# Nanobody design against bacterial ribosomal protein uS15

The target was uS15, a bacterial protein of the small ribosomal subunit. The site was a largely helical surface, with nonpolar side chains set among charged and polar ones.

Target sequence: MKRDQKKKIISSHGRHTKDTGSPEVQIAILSNRIESLSAHMKDHPKDEHSKRGLLGIVSKRRKLLNYMRTKKKEAYEVLINKLGIRK

Starting nanobody (VHH): QVQLVESGGGLVQAGGSLRLSCAASGRTFSIIAMGWFRQAPGKEREIVGAIVLKYDFLYYADSVRGRVTISRDYAQNTVYLQMNSLKPEDTAVYYCAAWAPDDGYSSLSGGIIKYWGQGTQVTVSS

Computed backbone of the complex, before any changes:
């Protein structure tokens, strides 16, 4: 039937530390990093590692923004206005 | 290297106020954000609030919203936490934290807290 070759992992999956702050703080920090890394890419267009990093943090910010728009709509509106992010 | 030093903790009666300070020294130009965390006995450390310096963006946790204010002194690289209407549940060690870039430009982390203070005790008596 199944005897599983089970791995015991995963129980730590999805548990994030509180030391990273809130979605609002993360979005503001990611916005700062996107600006810095974008400027770096203008001077180093062949740096594929940094390009991949930039795409990753843009994607991460979008996920957090979507979470806020769904779960904390009023806070989302304040945040995007304060940071100058288009909807 | 950045060093963070907290001050202003102590004992205060419920309903009272207290102002914590966090002075940053060293290579402070790299700091992106500063903020406050607290850890009560037997509980996990939690964010109280933060300021992202480039935007003067302020964040406060729901448990303290309306009772705390974060401000900064640009000339002294100091961030303050003003706490009002204190409750016994606010009793904790309060830590200053600073977010800075990690050493790689290719990092995918969403921002790391690179520096921590040693903490200052706040005790709110009933």
């Amino acid at each position: 039937m199944k005897r599983d070759q089970k791995k015991k992992i995963i129980s730590s999956h999805g548990r994030h530390t509180k030391d990273t702050g809130s979605p609002e703080v993360q979005i503001a920090i990611l916005s700062n990093r996107i600006e810095s890394l974008s400027a770096h890419m203008k001077d180093h267009p062949k740096d594929e590692h940094s390009k991949r990093g930039l795409l990753g943090i843009v994607s991460k910010r979008r996920k957090l923004l979507n979470y806020m728009r769904t779960k904390k709509k009023e806070a989302y509106e304040v945040l995007i206005n304060k940071l100058g992010i288009r909807k | 290297q950045v060093q963070l030093v907290e001050s202003g903790g102590g004992l205060v009666q419920a309903g009272g106020s207290l102002r914590l300070s966090c002075a940053a020294s060293g290579r402070t130009f790299s700091i992106i954000a500063m903020g406050w965390f607290r850890q009560a006995p037997g509980k996990e450390r939690e964010i109280v609030g933060a300021i992202v310096l480039k935007y003067d963006f302020l964040y406060y946790a729901d448990s303290v919203r309306g009772r705390v204010t974060i401000s900064r002194d640009y000339a002294q690289n100091t961030v303050y936490l003003q706490m009002n209407s204190l409750k016994p549940e606010d009793t904790a060690v309060y830590y200053c934290a600073a977010w800075a870039p990690d050493d790689g430009y290719s990092s995918l982390s969403g921002g790391i807290i690179k520096y921590w203070g040693q903490g200052t005790q706040v005790t709110v008596s009933s």

Numbering is sequential along each chain, with no antibody scheme applied. All structures and effects on binding described here came from computation, not experiment. Each round made substitutions in the running best, initially the starting nanobody.

## CDR3 beside target Arg33

Round 1 tried G111E, at a glycine that grazed target Ile29 and Arg33. Carrying it, the binder was unchanged in predicted binding. The glutamate packed on both residues and formed a salt bridge with Arg33, but an exposed ion pair may barely repay the cost of shedding water. It was not kept.

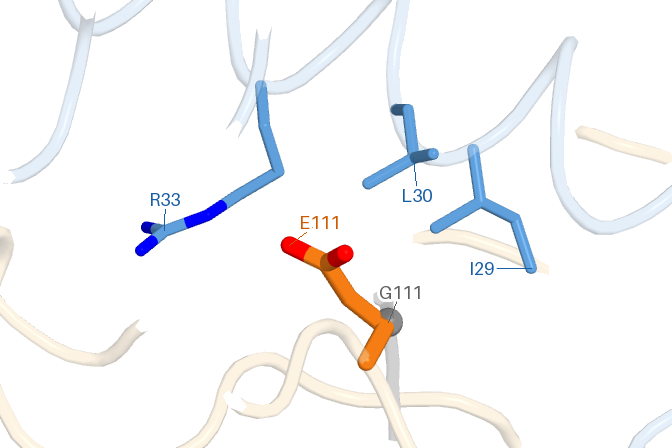
G111E with target Ile29, Leu30 and Arg33, showing the old side chain in gray, the new one in orange and the target's residues in blue. Only one of the repeated predictions is pictured each time, with dashes for its possible hydrogen bonds; the discussion ignores those that don't recur across predictions.

Round 2 tried S109G+G111E, adding a change at a serine whose backbone hydrogen-bonded to target Arg33. Introducing the pair left modelled binding intact, and it was set aside. Glu111 made the same salt bridge, while Gly109 lost the hydrogen bond, suggesting that this bond was dispensable with the glutamate present.

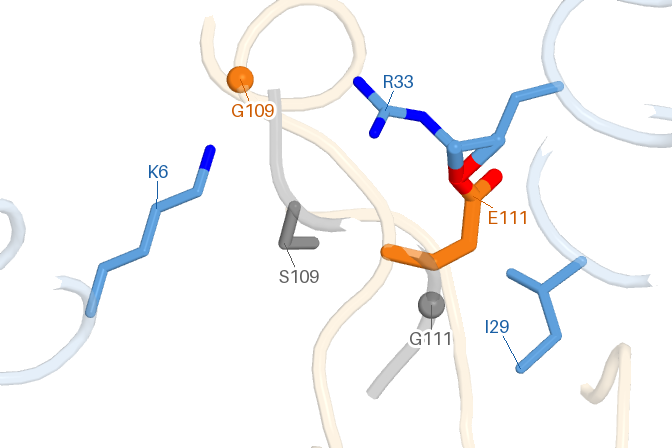
S109G+G111E with target Lys6, Ile29 and Arg33.

## Around target Ala28, Ile29 and Glu35

Round 3 tried V52Y+I113N. Binder Val52 had packed on target Ala28, and binder Ile113 on target Asp19. The pair was a predicted setback and gave no reliable bound structure. Tyrosine may have been too large to lie against the helix at Ala28, although the polar replacement of Ile113 could also have contributed.

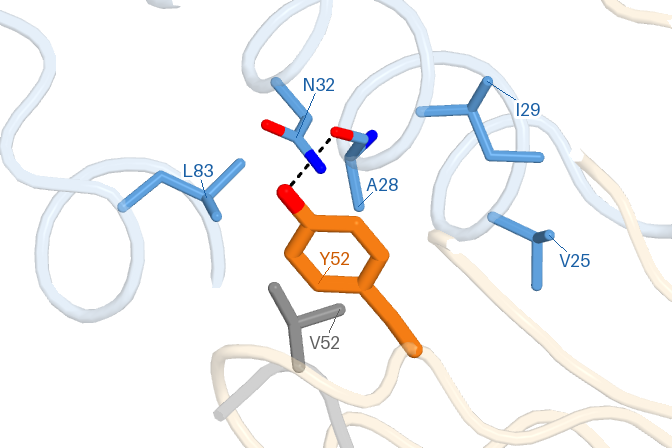
V52Y with target Val25, Ala28, Ile29 and Asn32.

Round 4 tried A33F+W99E. Binder Ala33 had just reached target Ile29, while binder Trp99 covered target Val25 and Ile29. This variant underperformed the running best in the calculation and could not be placed with confidence. Crowding by phenylalanine and a charge against a nonpolar patch were both plausible causes.

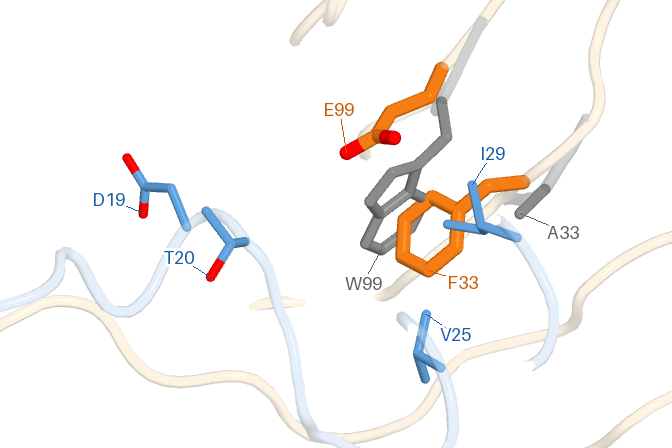
A33F+W99E laid onto the earlier design's pose, with target Asp19, Thr20, Val25 and Ile29.

Round 5 tried K54R+S106K. Binder Lys54 had formed a salt bridge with target Glu35, and binder Ser106 had no steady contact. With both present, computed binding appeared unaffected, and neither was kept. Arg54 preserved the bridge and packed on target Asn32, while Lys106 stayed clear of the target. Either positive side chain seemed able to partner Glu35.

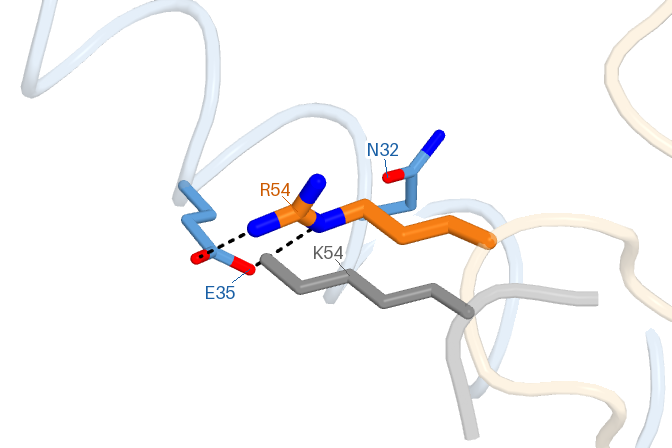
K54R with target Asn32 and Glu35.

Round 6 tried A33Y alone, at the binder alanine bordering target Ile29. Carrying it, the binder was impaired in predicted binding. No dependable pose emerged, suggesting that this position lacked room for an aromatic ring. The same crowding might have sufficed in round 4.

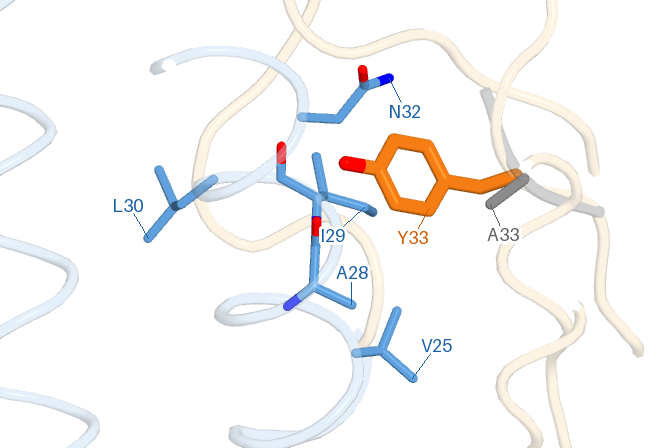
A33Y laid onto the earlier design's pose, with target Val25, Ala28, Ile29 and Asn32.

## The CDR2 aromatics and neighboring loops

Round 7 tried F57Y, where the binder's phenylalanine lay against target Glu24, Ala28, Leu79 and Lys82. Introducing it raised predicted binding greatly, and the variant became the running best. Tyrosine kept the packing on Glu24, Leu79 and Lys82 but no longer packed on Ala28. A hydroxyl may suit a ring flanked by charged residues, though no new hydrogen bond appeared and the contacts did not explain so large a gain.

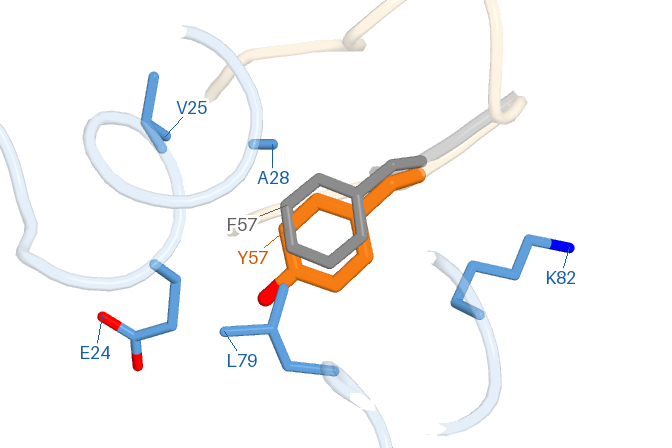
F57Y with target Glu24, Ala28, Leu79 and Lys82.

Round 8 tried Y59T+D102S+L108M+G110S. Binder Tyr59 had packed on target Ser22, Glu24 and Val25, and binder Leu108 on target Gly53. Gly110 had brushed target Arg33, and Asp102 had no steady partner. The set was a large predicted setback. In a shifted pose, Thr59 only grazed Val25, Met108 made no lasting contact, and Ser110 packed on target Leu30. Losing the tyrosine's broad surface was a plausible cause, but was not isolated.

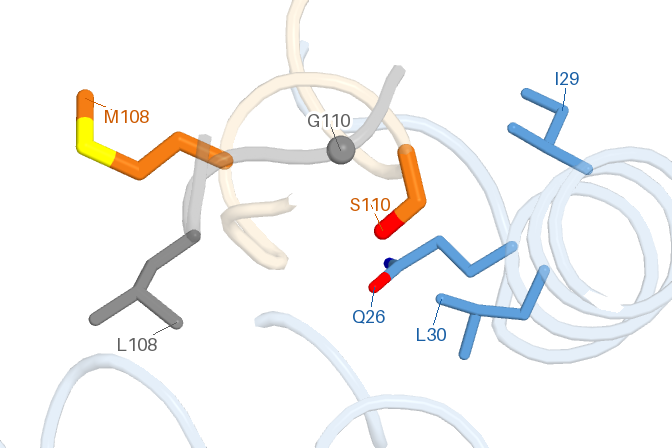
L108M+G110S with target Gln26, Ile29 and Leu30, the old binder laid onto the new pose.

Round 9 tried A33P+Y59F+S106G+S107F. In the running best, binder Ala33 packed on target Ile29, and Tyr59 on target Ser22, Glu24 and Val25. Binder Ser107 lightly touched target Arg33 and Leu37, while Ser106 was free. The variant fell far below the running best in predicted binding, with no trustworthy pose. Proline may have distorted the end of CDR1, but the lost tyrosine hydroxyl or the bulk at 107 could also have mattered.

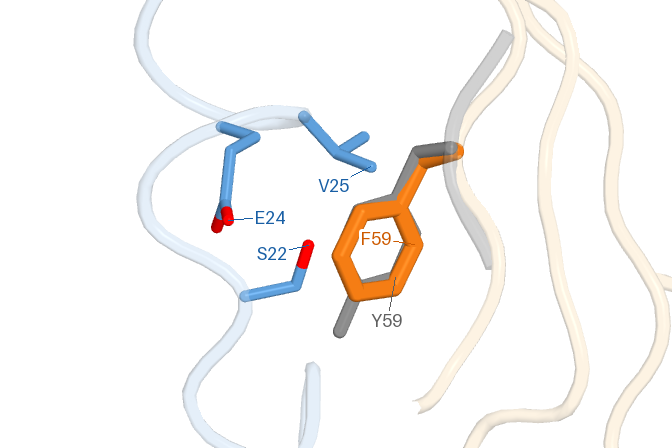
Y59F with target Ser22, Glu24 and Val25.

## CDR3 and the edges of the site

Round 10 tried L108Q+K114I. Binder Leu108 had rested on target Gly53, and binder Lys114 had no steady contact. With the pair present, modelled binding appeared enhanced, and this became the running best, retaining F57Y. The pose shifted, leaving Gln108 lightly against target His49, Ser50 and Gly53, and Ile114 grazing target Arg15, His16, Asp19 and Thr20. Binder Ile112 now packed on target Ile29 and Arg33. The gain may have come from this reseating of CDR3, and neither substitution could be credited separately.

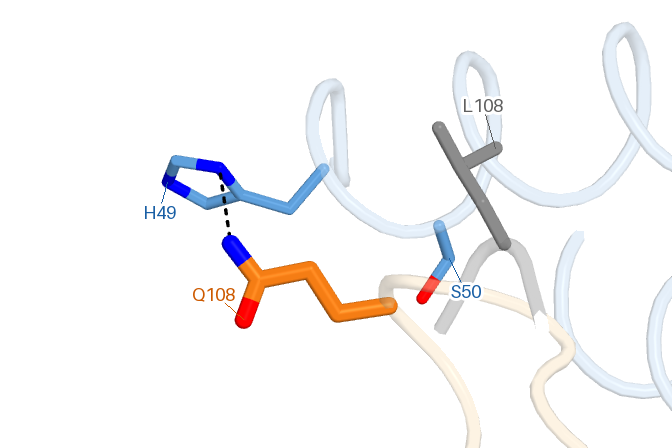
L108Q with target His49 and Ser50, the old binder laid onto the new pose.

Round 11 tried V52P+Y115I, changing the binder valine on target Ala28 and a tyrosine with no steady contact. Carrying both, the binder was about unchanged in predicted binding, so neither was kept. Pro52 still packed on Ala28, and Ile115 stayed free. As the pose moved, binder Asp56 gained a salt bridge with target Lys82, while binder Tyr55 lost a hydrogen bond to the backbone of target Ser31. Compact proline apparently fitted where tyrosine may not have.

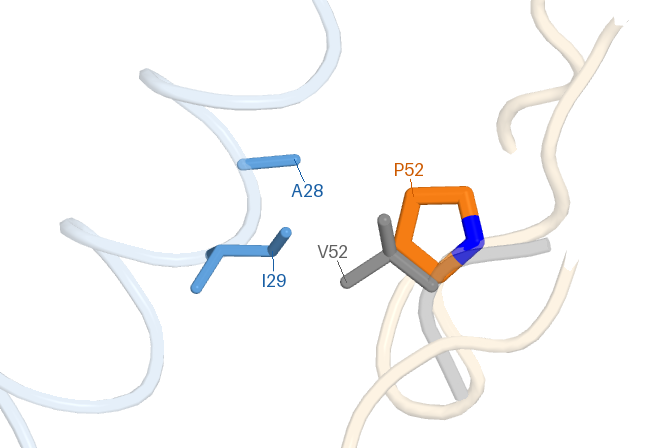
V52P with target Ala28 and Ile29.

Round 12 tried P101L+S106F+S107H+I114K. Binder Pro101 had packed on target Arg33, and the backbone of Ser107 had hydrogen-bonded to target Ser50. Ile114 had skimmed the region around target Asp19, and Ser106 was free. Introducing the set left computed binding intact, and it was dropped. In a shifted pose, Leu101 barely reached Arg33 and His107 lost the Ser50 bond. The backbone of Phe106 bonded to target His40, and Lys114 to the backbone of Asp19, so gains and losses may have cancelled.

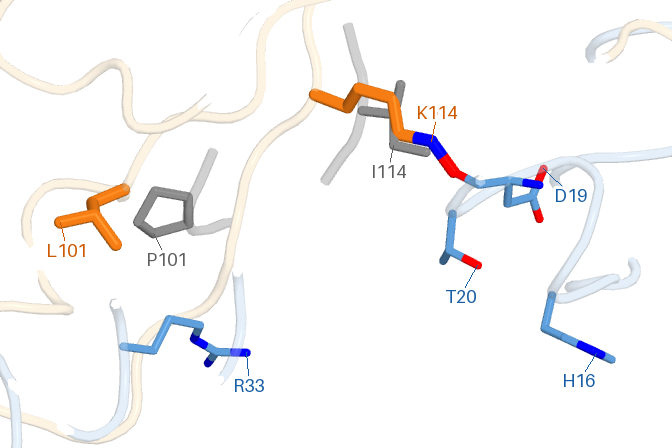
P101L+I114K with target His16, Asp19, Thr20 and Arg33.

## The face from target Glu24 to Glu35

Round 13 tried I32T+K54R+Y59V+I112V. Binder Ile32 had packed on target Ile29 and Asn32, and binder Ile112 on target Ile29 and Arg33. Lys54 had paired with target Glu35, and Tyr59 had covered target Ser22, Glu24 and Val25. The set was a severe predicted setback, and no convincing complex formed. Since K54R had been tolerated in round 5, shrinking several packing side chains at once was the likelier cause.

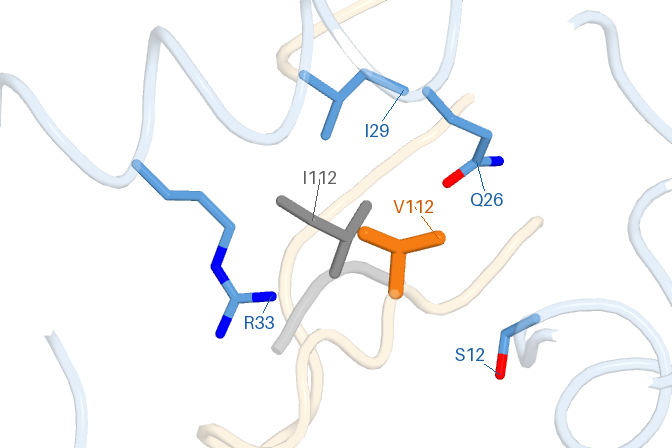
I112V with target Ser12, Gln26, Ile29 and Arg33.

Round 14 tried W99F+S106D. Binder Trp99 packed on target Ile29, and Ser106 had no steady partner. The variant matched the running best in predicted binding and was not adopted. The pose shifted, but Phe99 still packed on Ile29 and Asp106 stayed off the target. A smaller aromatic ring seemed sufficient here, whereas the glutamate of round 4 had offered no comparable nonpolar surface.

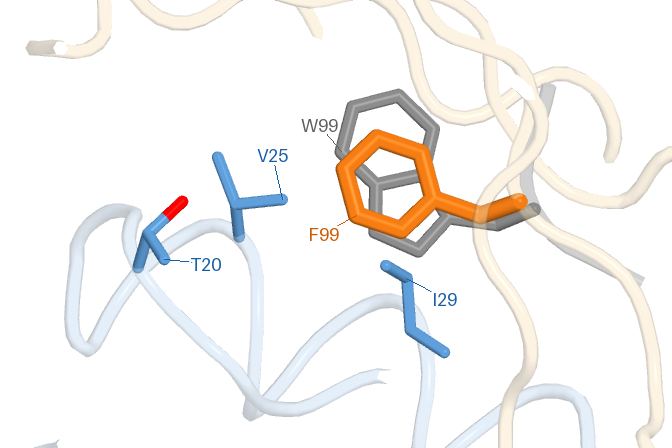
W99F with target Thr20, Val25 and Ile29.

Round 15 tried V52P+Y57W+P101D+Y105Q. Binder Val52 had packed on target Ala28, Tyr57 on target Glu24, Leu79 and Lys82, and Pro101 on target Arg33, while Tyr105 was free. With these present, modelled binding appeared diminished. Yet in the shifted pose Pro52 held Ala28, Trp57 added packing on target Val25 and Ala28, and Asp101 formed a salt bridge with Arg33. Gln105 touched nothing steadily. The contacts did not explain the loss, though giving up the tyrosine favored in round 7 was a reasonable suspect.

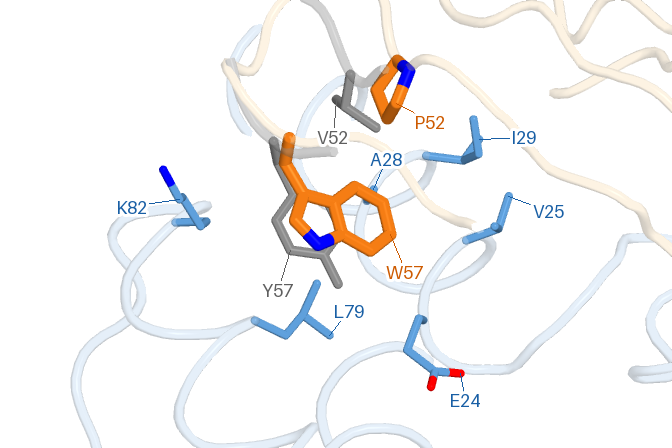
V52P+Y57W with target Glu24, Val25, Ala28, Leu79 and Lys82.

Round 16 tried Y55H+S106G. Binder Tyr55 had hydrogen-bonded to target Glu35 and the backbone of Ser31 and Asn32, while packing on target Ser31, Asn32 and Leu83. Binder Ser106 was free. Carrying the pair, the binder was impaired in predicted binding. The pose moved, and His55 packed on target Lys82 and Leu83, its backbone bonding to Lys82. Gly106 stayed free, so the likelier cause was that the shorter histidine failed to reproduce the tyrosine's hydrogen bonds.

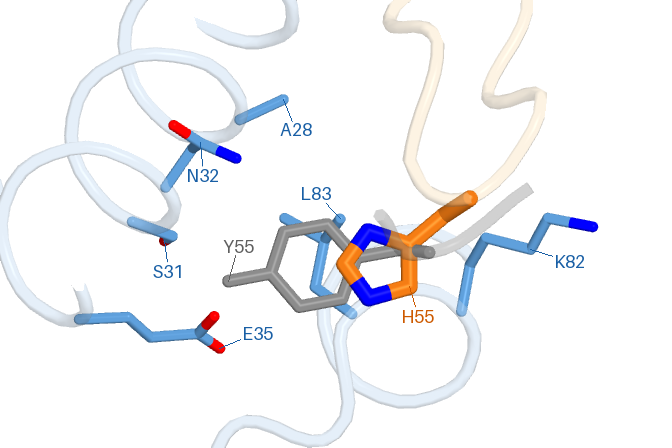
Y55H with target Ser31, Asn32, Glu35, Lys82 and Leu83.

## The CDR1 and CDR3 loops

Round 17 tried F29S+A33G+S106G+S107G. Binder Ala33 had packed on target Ile29, and the backbone of binder Ser107 had bonded to target Ser50. Binder Phe29 and Ser106 had no steady contacts. Introducing the set raised predicted binding, and it became the running best. Gly33 only grazed Ile29, and the other new residues made no lasting contact. In the shifted pose, however, binder Val52 packed on Ile29, and binder Gln108 on target Leu37 and His40. Smaller, more flexible residues may have let their neighbors settle closer, though no single substitution could be credited.

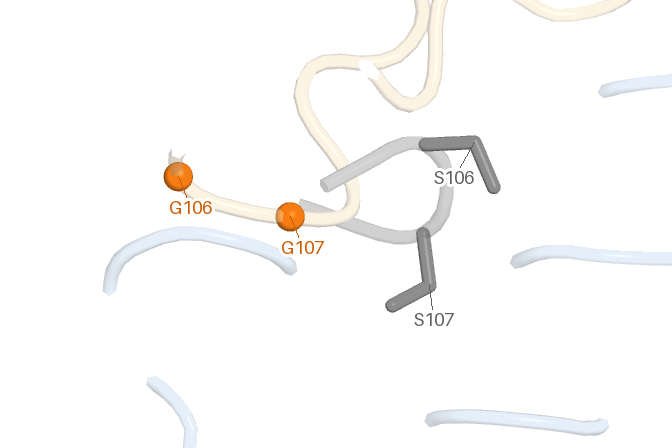
S106G+S107G with the old binder laid onto the new pose and no target residue close enough to be drawn.

## The complete interface

The best design overall came from round 17 and carried F29S+A33G+F57Y+S106G+S107G+L108Q+K114I. Its predicted binding was far better than that of the starting nanobody, and its interface was modelled with confidence.

Final sequence: QVQLVESGGGLVQAGGSLRLSCAASGRTSSIIGMGWFRQAPGKEREIVGAIVLKYDYLYYADSVRGRVTISRDYAQNTVYLQMNSLKPEDTAVYYCAAWAPDDGYGGQSGGIIIYWGQGTQVTVSS

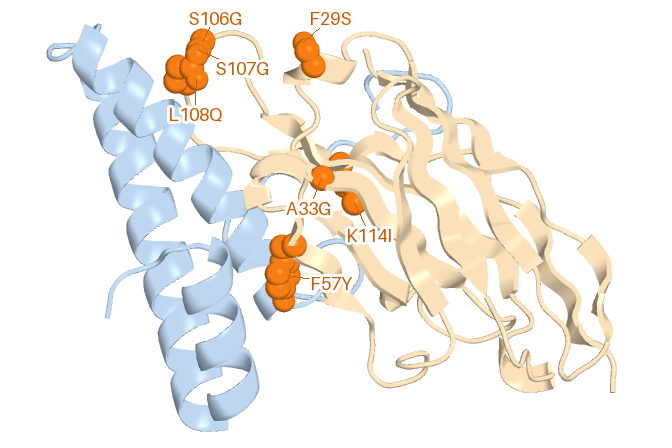
The whole final complex, with the target in pale blue, the binder in pale orange and the side chains that differ from the start as orange spheres.

The predictions favored nonpolar cover for target Val25, Ala28 and Ile29, supplied by binder Ile32, Val52, Trp99 and Ile112, with Ile47 and Ala50 also on Val25. Position 99 accepted either tryptophan or phenylalanine, position 52 a compact valine or proline, and position 33 alanine or glycine.

In CDR2, they favored tyrosines. The clearest case was binder Tyr57, between target Glu24, Leu79 and Lys82. Tyr55 hydrogen-bonded to target Glu35 and the neighboring backbone, and Tyr59 covered target Ser22, Glu24 and Val25. Every variant replacing Tyr55 or Tyr59 fared worse, though always with other substitutions present. Lysine or arginine at binder position 54 suited Glu35.

In CDR3, the favored design placed Pro101 and Asp103 against target Arg33, with Gln108 following a pair of glycines and reaching target Leu37, His40 and Ser50. Engineering salt bridges to Arg33 from positions 101 or 111 brought no predicted gain in the variants tried. The predictions argued most directly against an aromatic ring at binder position 33, and more tentatively against bulk at 52, a charge at 99, or trimming several packing side chains together.